# Side-chain replacements in a minibinder against a bacterial DUF1810 domain-containing protein

The target was a bacterial DUF1810 domain-containing protein.

Target sequence: MTSEDPHNLQRFLDAQNKKYVSALRELHNGKKLSHWIWYIFPQVAGLGHSSIAQEYAISSKEEASAYLSHEVLGSRLHECASALLPHKDKRVEDIMGFPDDLKLKSSMTLFARFC

Starting binder sequence: MEIDLEKLTDEELQKLAKDYAKENGAEEYLPIFNQLMDAIRKGADEYEDEESKKSNRSWYLFFAKEFLIFIGEEALKKKKKKKKKN

The predicted pose of the binder on its target:
């Protein structure tokens, strides 16, 4: 057993492998249409009750820092958040819908808080 | 931009971005930018660890720079369209 991935960040890469392109496309197009919030904009542990929310929860400052420093995952988080910026006369809720608008903001707060 | 963004407070930086958007007729992009920066600032304000504040500041600066670059690129596109119509 190796400790090359002590937080099992691979789970995010696996989830994103099939969904990242479509998630980014929906953000660029200005409307979230499918379910990807938990592993594209990760949340702090303890907020969600579903198995998917718990599976992709961020459990520590160390995990959040590792996620954002990860060459692929960090770049993708920056890319997805930046994809929101070009939308004219919109708010985050217009793109994400409720309650995913709150989850996106909470994810940005999480990474700003612990990173 | 030749201003040293690292020396501006978060409030000064956000004001700079707002003023830059207004000068370039790009206020339509401000609502989302302001929401994202508010979320990032909330995280920074709630953390006392100096190392975390430093990491926070880098992320805040990243999105501010991305926005200013985007606004500058949009302003250039508008100037090109006006030249072609004239």
């Amino acid at each position: 057993m190796t400790s090359e991935d002590p937080h099992n960040l691979q789970r995010f890469l696996d989830a994103q492998n099939k969904k990242y392109v479509s998630a980014l496309r929906e953000l660029h197009n200005g409307k979230k249409l499918s379910h990807w919030i938990w592993y594209i904009f990760p949340q702090v542990a303890g907020l969600g009750h579903s198995s998917i929310a718990q599976e992709y929860a961020i459990s520590s400052k160390e995990e959040a820092s590792a996620y954002l420093s990860h060459e692929v995952l960090g770049s993708r988080l920056h890319e997805c958040a930046s994809a929101l910026l070009p939308h004219k006369d919109k708010r985050v809720e217009d793109i994400m819908g409720f309650p995913d608008d709150l989850k996106l903001k909470s994810s940005m707060t999480l990474f700003a808080r612990f990173c | 931009m030749e201003i040293d963004l690292e020396k501006l407070t978060d409030e000064e930086l956000q004001k700079l971005a707002k003023d830059y958007a207004k000068e370039n007729g790009a206020e339509e992009y401000l609502p989302i930018f302001n929401q994202l920066m508010d979320a990032i600032r909330k995280g920074a304000d709630e953390y006392e660890d100096e190392e975390s504040k430093k990491s926070n500041r880098s992320w805040y600066l990243f999105f501010a720079k991305e926005f200013l670059i985007f606004i500058g690129e949009e302003a250039l596109k508008k100037k090109k369209k006006k030249k072609k119509k004239n």

All structures and binding effects described here were computed, not measured.

## Trial 1: asparagine in place of Pro31

Asparagine replaced Pro31, which lay in the binder's second helix and grazed target Lys90 and Arg91. The replacement was predicted to be harmless, leaving affinity about unchanged. Asparagine made the same marginal contacts, suggesting that this side chain contributed little. The starting design remained the template, the running best on which each trial was built and against which it was judged.

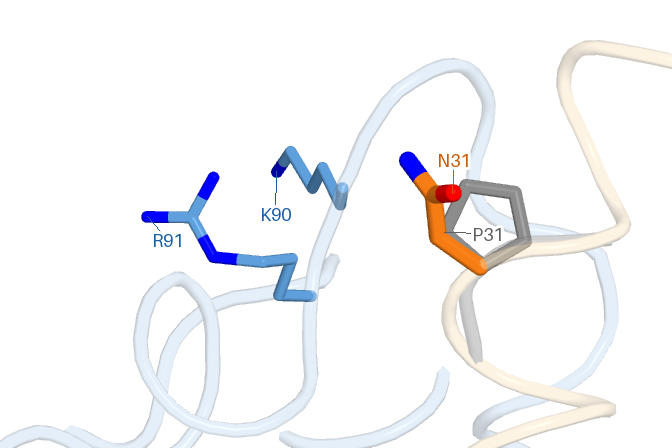
Asparagine (orange) in place of binder Pro31 (gray), with target Lys90 and Arg91 (blue). Here and below, any dashes link polar atoms that lie close in one sampled model; a bond that most other predictions lack is treated as absent in the text.

## Trial 2: aspartate in place of Phe63

In the binder's third helix, aspartate replaced Phe63, whose ring rested against target His78, Ala81 and Met108. Predicted affinity decreased sharply, and no reliable bound arrangement emerged. A short, charged side chain probably could neither cover this largely nonpolar patch nor shed its water cheaply.

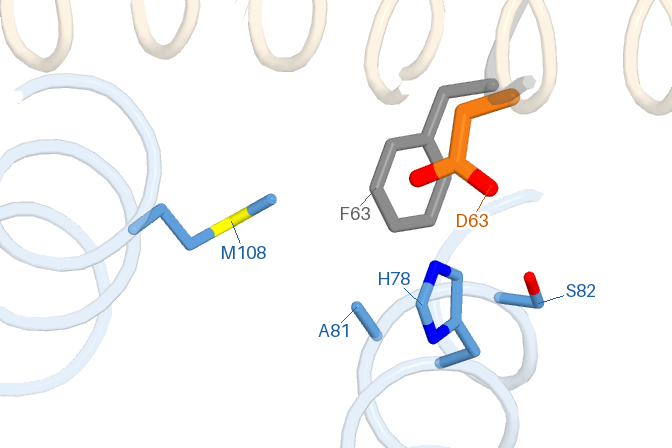
Aspartate in place of Phe63, overlaid on the template's pose, with target His78, Ala81, Ser82 and Met108.

## Trial 3: aspartate in place of Tyr29, glutamate in place of Gly43

Two acidic residues entered the second helix, where Tyr29 had lain against the target loop of Pro86, His87 and Lys88, and Gly43 had skimmed target Thr109, Ala112 and Arg113. The pair was predicted to be very harmful, and the binder's placement became uncertain. Lost ring packing or crowding at the glycine site could each have been responsible.

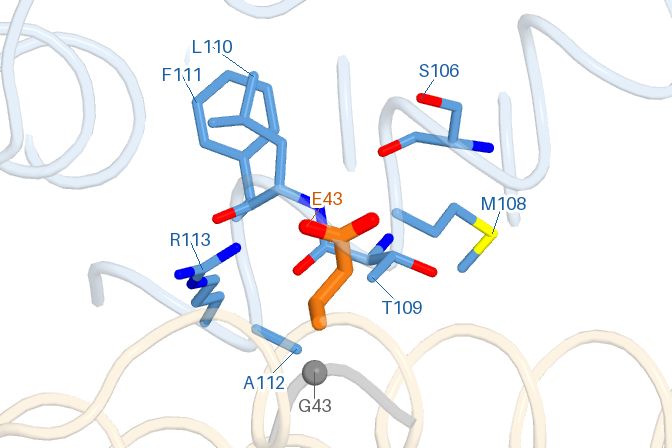
Glutamate in place of Gly43, overlaid on the template's pose, with target residues including Thr109, Ala112 and Arg113.

## Trial 4: phenylalanine in place of Leu36

Leu36, in the second helix, lightly contacted target Ala81, Leu84, Leu85, Leu104 and Met108. With phenylalanine there, predicted affinity decreased greatly, and the complex could not be modelled with confidence. Although these nonpolar neighbours suited a hydrophobic residue, the rigid ring may have been too bulky.

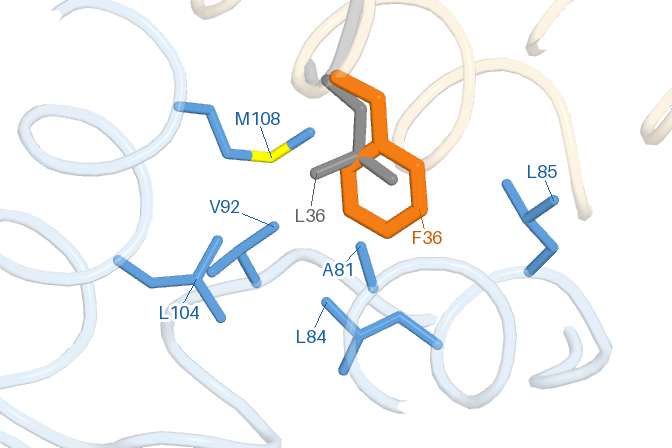
Phenylalanine in place of Leu36, overlaid on the template's pose, with target residues including Leu84, Leu85 and Met108.

## Trial 5: aspartate in place of Tyr29, leucine in place of Phe62

Aspartate again replaced binder Tyr29 beside target Pro86 to Lys88, while leucine replaced Phe62, a third-helix partner of target His78. Together they were predicted to be severely harmful, leaving no dependable pose. Suspicion fell on the aspartate shared with trial 3, although it was never tested alone.

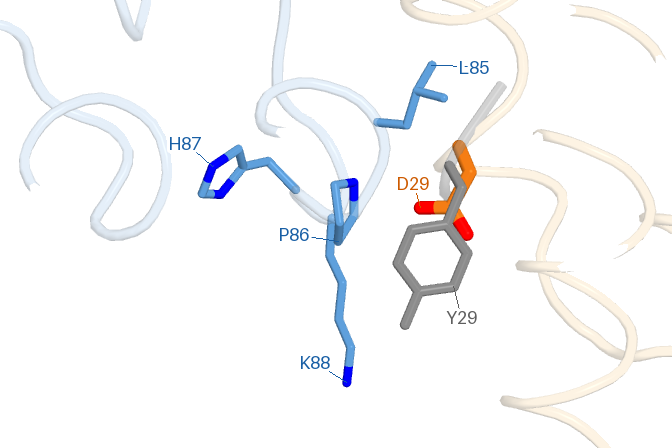
Aspartate in place of Tyr29, overlaid on the template's pose, with target Leu85 to Lys88.

## Trial 6: methionine in place of Phe33

Methionine replaced Phe33, which leaned from the second helix onto target Leu85. A large decrease in predicted affinity followed, and the new contacts were uncertain. Since methionine is also hydrophobic, the ring's breadth and rigidity probably mattered.

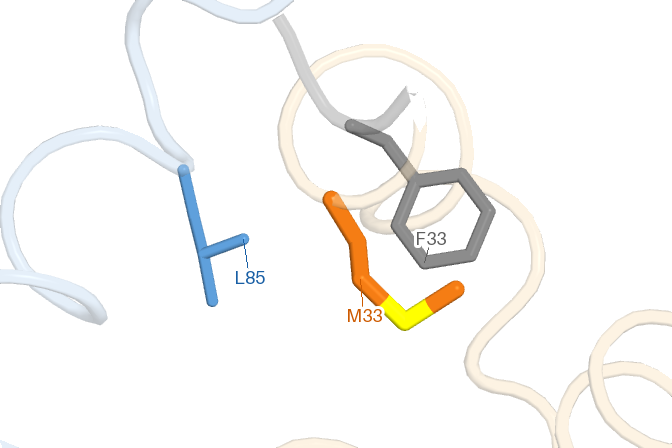
Methionine in place of Phe33, with target Leu85.

## Trial 7: phenylalanine in place of Leu16

In the binder's first helix, phenylalanine replaced Leu16, which had no consistent contact with the target. This was predicted to be helpful, and the variant became the template. Phe16 also stayed off the interface, but binder Phe67 now met target Leu85. The larger residue may have adjusted how the binder's helices sat together.

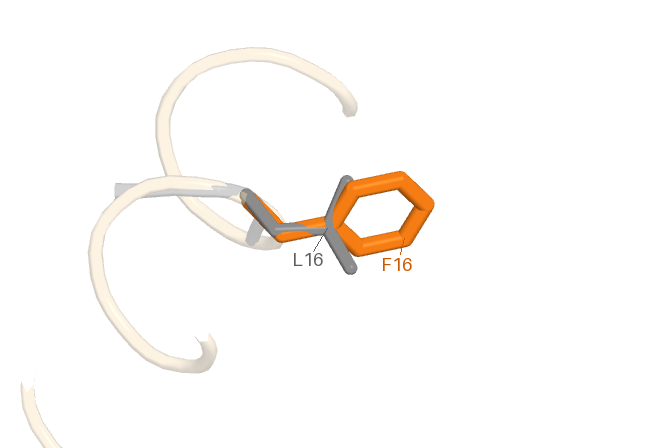
Phenylalanine in place of Leu16, with no target residue near enough to draw.

## Trial 8: alanine in place of Gly43

Alanine added a methyl group at Gly43, where the end of the second helix brushed target Thr109, Ala112 and Arg113. Predicted affinity decreased steeply, with no trustworthy pose. The close approach apparently left no room for a side chain, which would also fit the result with glutamate in trial 3.

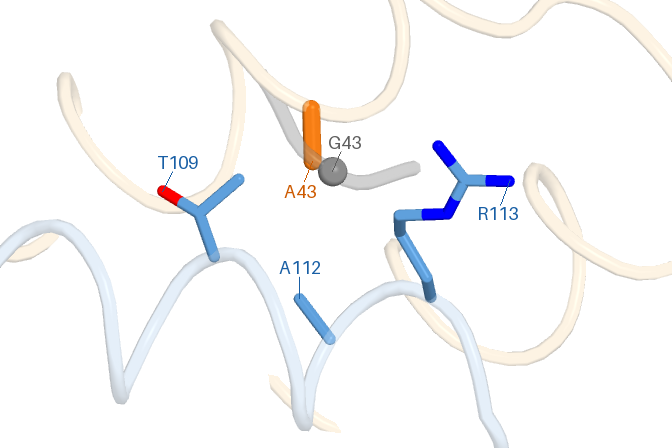
Alanine in place of Gly43, with target Thr109, Ala112 and Arg113.

## Trial 9: methionine in place of Tyr29, valine in place of Ile32

Both replacements fell in the second helix, where Tyr29 covered target Pro86 to Lys88 and Ile32 nestled among target Leu84, Lys90, Arg91 and Val92. The combination was predicted to be very harmful, and no convincing complex formed. Losing the ring, shortening the branched side chain, or both may have loosened packing along this target loop.

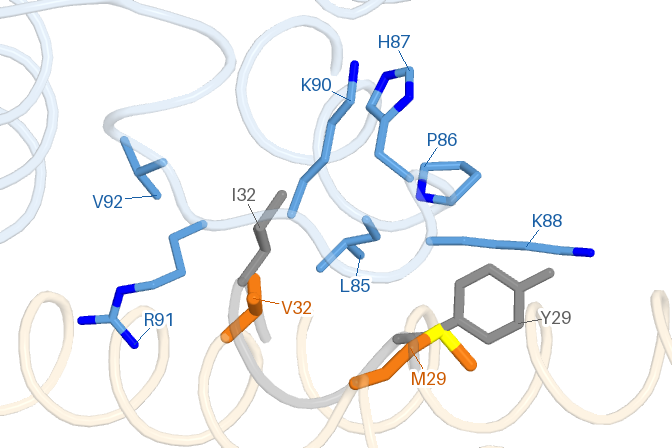
Methionine and valine in place of Tyr29 and Ile32, overlaid on the template's pose, with target residues including Pro86, Lys88 and Val92.

## Trial 10: arginine in place of Asn56

Asn56, in the third helix, touched target Ala112 and hydrogen-bonded to its backbone. Arginine in its place decreased predicted affinity. It only grazed Ala112, while binder Glu28 lost its salt bridge to target Lys88, binder Glu46 its packing on target Arg113, and binder Tyr47 its hydrogen bond to target Cys115. In this template, the longer side chain seemed to unsettle the fit.

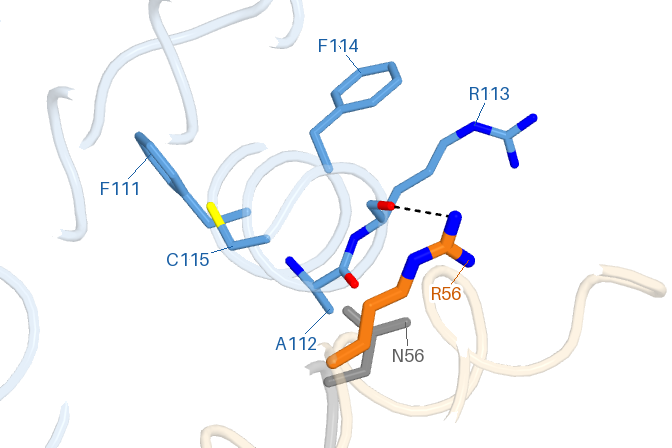
Arginine in place of Asn56, with target Phe111 to Cys115.

## Trial 11: methionine in place of Ser55

Methionine replaced Ser55, a third-helix residue hydrogen-bonded to the backbone of target Cys115. The replacement was predicted to be harmful. Methionine lay against Cys115 without that bond, and binder Gln35 lost contact with target Lys105. The added packing apparently did not repay these losses.

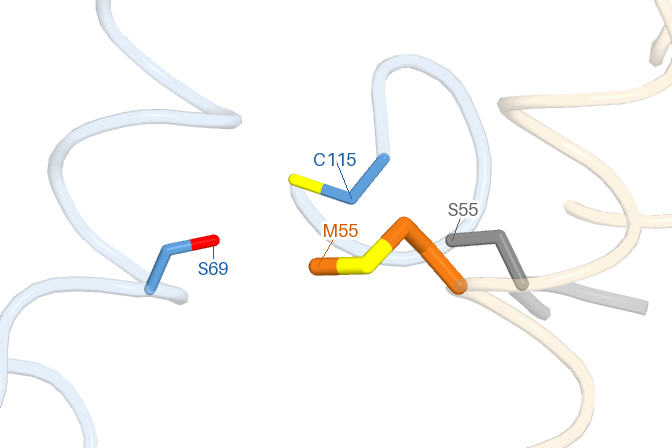
Methionine in place of Ser55, with target Ser69 and Cys115.

## Trial 12: proline in place of Tyr47

Proline replaced Tyr47, a binder loop residue that rested on target Arg113 and Phe114 and hydrogen-bonded to the target backbone from Arg113 to Cys115. Predicted affinity decreased sharply, and the binding mode was unresolved. Proline lacks hydrogen-bond donors and restricts the backbone, so it may have both removed contacts and distorted the loop.

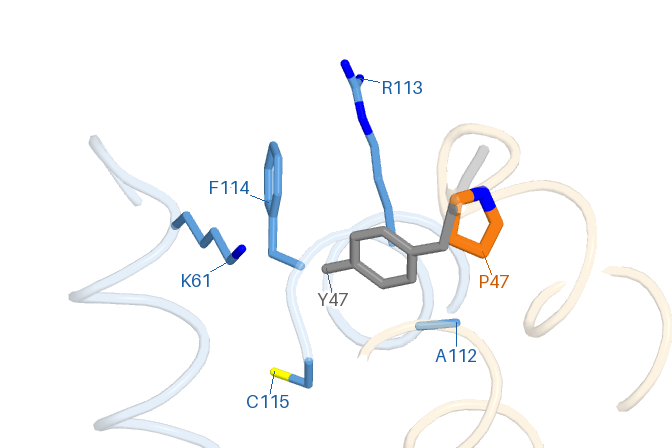
Proline in place of Tyr47, overlaid on the template's pose, with target Lys61 and Ala112 to Cys115.

## Trial 13: asparagine in place of Trp59

From the third helix, Trp59 reached target Leu68, Leu77, His78, Met108 and Ala112. Asparagine there was predicted to be highly harmful, and the binder could not be placed reliably. A small polar amide probably left this mostly hydrophobic site unfilled.

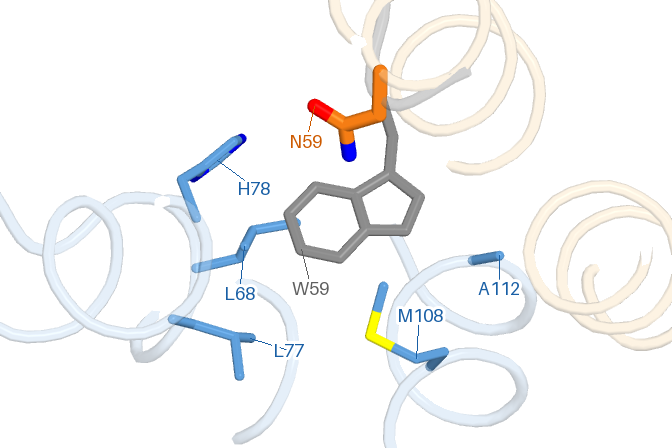
Asparagine in place of Trp59, overlaid on the template's pose, with target Leu68, Leu77, His78, Met108 and Ala112.

## Trial 14: histidine in place of Ser55, phenylalanine in place of Trp59

Histidine replaced binder Ser55, the hydrogen-bond partner of target Cys115, and phenylalanine replaced Trp59 in the hydrophobic site just described. Predicted affinity increased, and both entered the template. His55 packed against Cys115, while Phe59 kept most of tryptophan's neighbours, exchanging target Leu77 for Phe111. Binder Leu36 gained packing on target Met108, although binder Glu28 lost its salt bridge to target Lys88. The smaller ring may have allowed closer seating, but neither replacement could be credited alone.

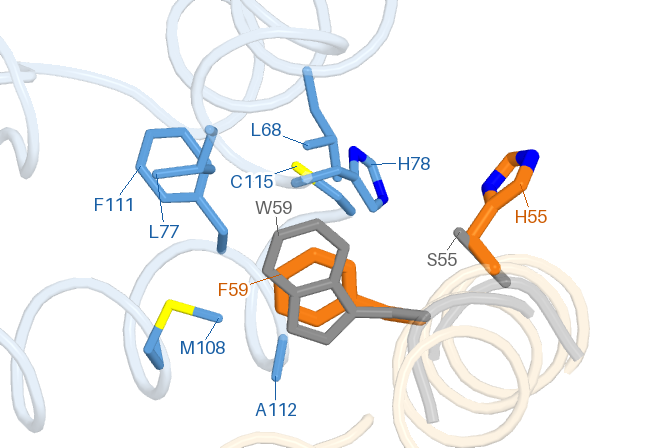
Histidine and phenylalanine in place of Ser55 and Trp59, with target residues including Leu68, Met108, Phe111 and Cys115.

## Trial 15: tyrosine in place of Ser52, histidine in place of Glu66

These replacements altered two peripheral third-helix residues: Ser52 had brushed target Cys115, and Glu66 target Ser82 and Leu85. The pair was predicted to be very harmful. Tyr52 lay against target Arg113 and Phe114, His66 met target Ser82, and the salt bridge from binder Glu28 returned. However, binder Ile32 and Leu36 lost their packing on target Val92 and Met108, respectively, and binder Glu46 lost its salt bridge to Arg113. New contacts at the rim may have come at the expense of central ones.

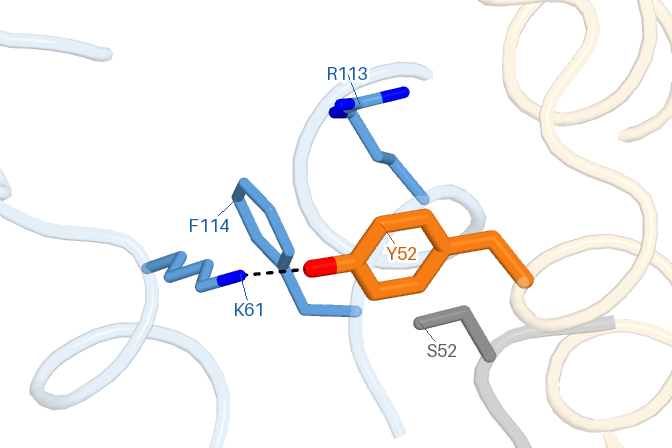
Tyrosine in place of Ser52, with target Lys61, Arg113 and Phe114.

## Trial 16: methionine in place of Phe59

Methionine replaced binder Phe59 amid target Leu68, His78, Met108, Phe111 and Ala112. The decrease in predicted affinity was large, and no credible pose remained. With tryptophan and phenylalanine accommodated but asparagine and methionine disfavored, the site appeared to need an aromatic ring.

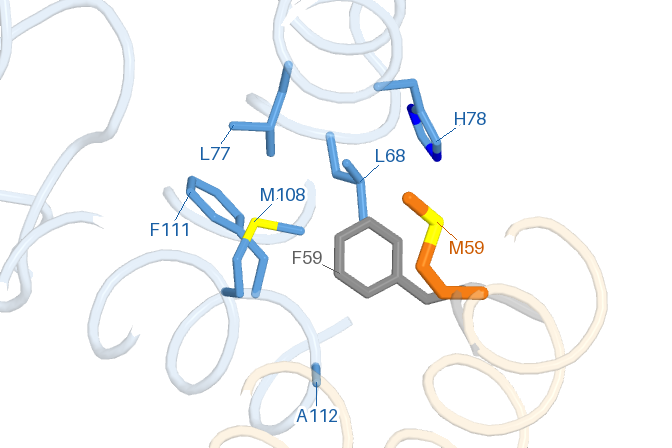
Methionine in place of Phe59, overlaid on the template's pose, with target residues including Leu68, His78, Met108 and Phe111.

## Trial 17: arginine in place of Asn56

Arginine again replaced binder Asn56, which still touched target Ala112 and bonded to its backbone. The replacement was predicted to be helpful and joined the template. Arg56 packed against Ala112, binder Leu36 settled onto target Leu85, and the backbones of binder Gly43 and Ala44 hydrogen-bonded to target Arg113, which lost its salt bridge with binder Glu46. Only His55 and Phe59 distinguished this template from that of trial 10, so one or both presumably let arginine fit.

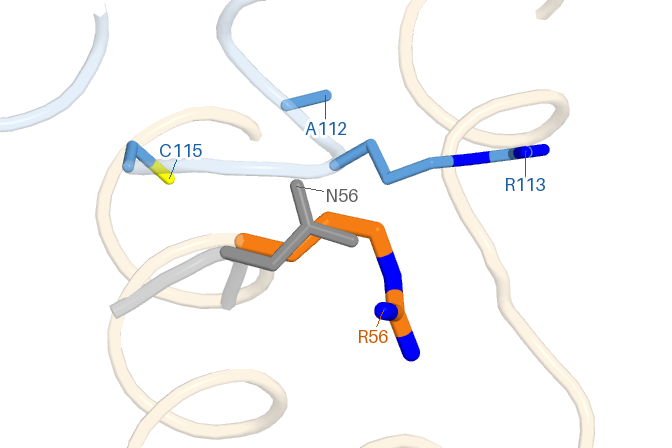
Arginine in place of Asn56, with target Ala112, Arg113 and Cys115.

## Trial 18: serine in place of Glu51

Serine replaced Glu51, a third-helix residue without a persistent target contact. Predicted affinity decreased. Ser51 grazed target Cys115, and target Arg113 exchanged its backbone bonds with binder Gly43 and Ala44 for a salt bridge with binder Asp45. Those backbone bonds may have been worth more than the new charge pair.

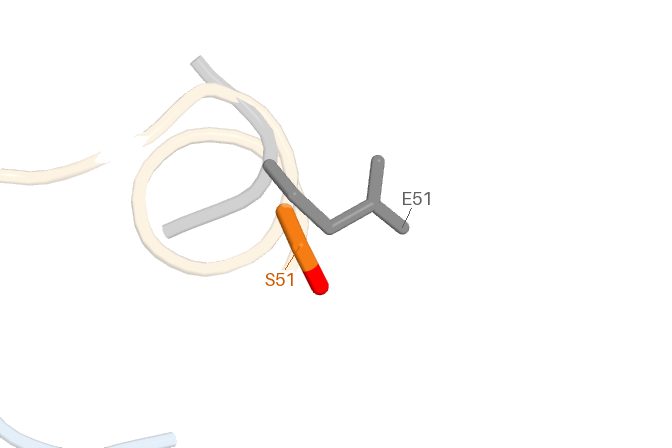
Serine in place of Glu51, with no target residue close enough to show.

## Trial 19: glutamate in place of Asp45

Glutamate lengthened the side chain at binder loop residue Asp45, which lightly touched target Arg113. This was predicted to be harmful. Glu45 had no lasting target contact, and Arg113 formed a salt bridge with binder Glu46 and packed against binder Tyr47. Its bonds to the binder backbone at Gly43 and Ala44 again disappeared, a plausible cause of the decrease.

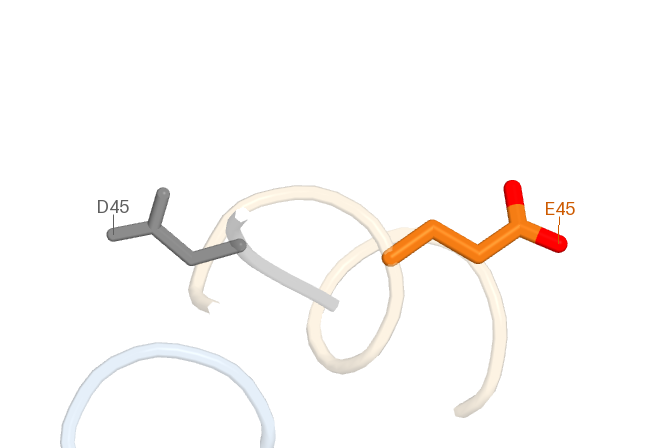
Glutamate in place of Asp45, with the template overlaid on the new pose and no target residue near enough to draw.

## The final design and what the predictions favored

The best design came from trial 17, with a confidently modelled interface and a large increase in predicted affinity over the start. It carried phenylalanine in place of Leu16, histidine in place of Ser55, arginine in place of Asn56 and phenylalanine in place of Trp59.

Final binder sequence: MEIDLEKLTDEELQKFAKDYAKENGAEEYLPIFNQLMDAIRKGADEYEDEESKKHRRSFYLFFAKEFLIFIGEEALKKKKKKKKKN

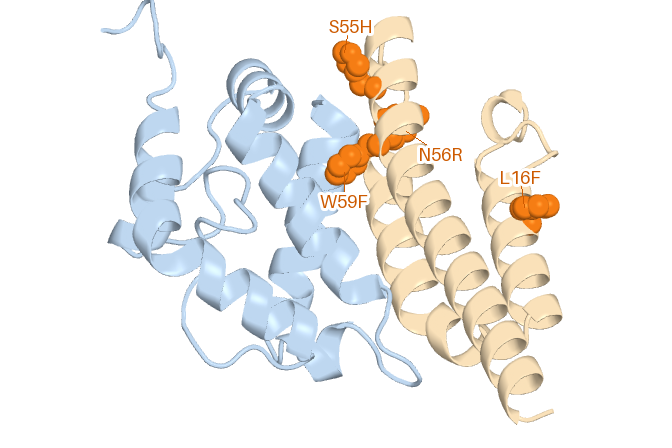
The final complex, with the target pale blue, the binder pale orange and side chains differing from the start as orange spheres.

The predictions favored an aromatic face on the binder's third helix. Phe59, Phe62 and Phe63 surrounded target His78, with Phe59 and Phe63 also covering target Met108, while binder Phe67 and Phe70 reached target Leu85 and Pro86. Binder His55 ultimately both packed against target Cys115 and hydrogen-bonded to its backbone. Binder Arg56 was favored only alongside His55 and Phe59, and Phe16 appeared to help from outside the interface.

On the second helix, the favored design kept rings at Tyr29 and Phe33 and branched aliphatic side chains at Ile32 and Leu36, facing the target stretch from Leu84 to Val92. Binder Gln35 supplied hydrogen bonds to target Val92 and Glu93, and binder Ile40 covered target Met108 and Ala112. Glycine at binder position 43 probably let the backbone approach target Arg113.

The predictions argued against small polar residues at binder positions 59 and 63, methionine for the rings at 33 and 59, added bulk at 36 or 43, and proline at 47. They also disfavored peripheral replacements that gained a salt bridge while giving up central packing or the backbone hydrogen bonds to target Arg113.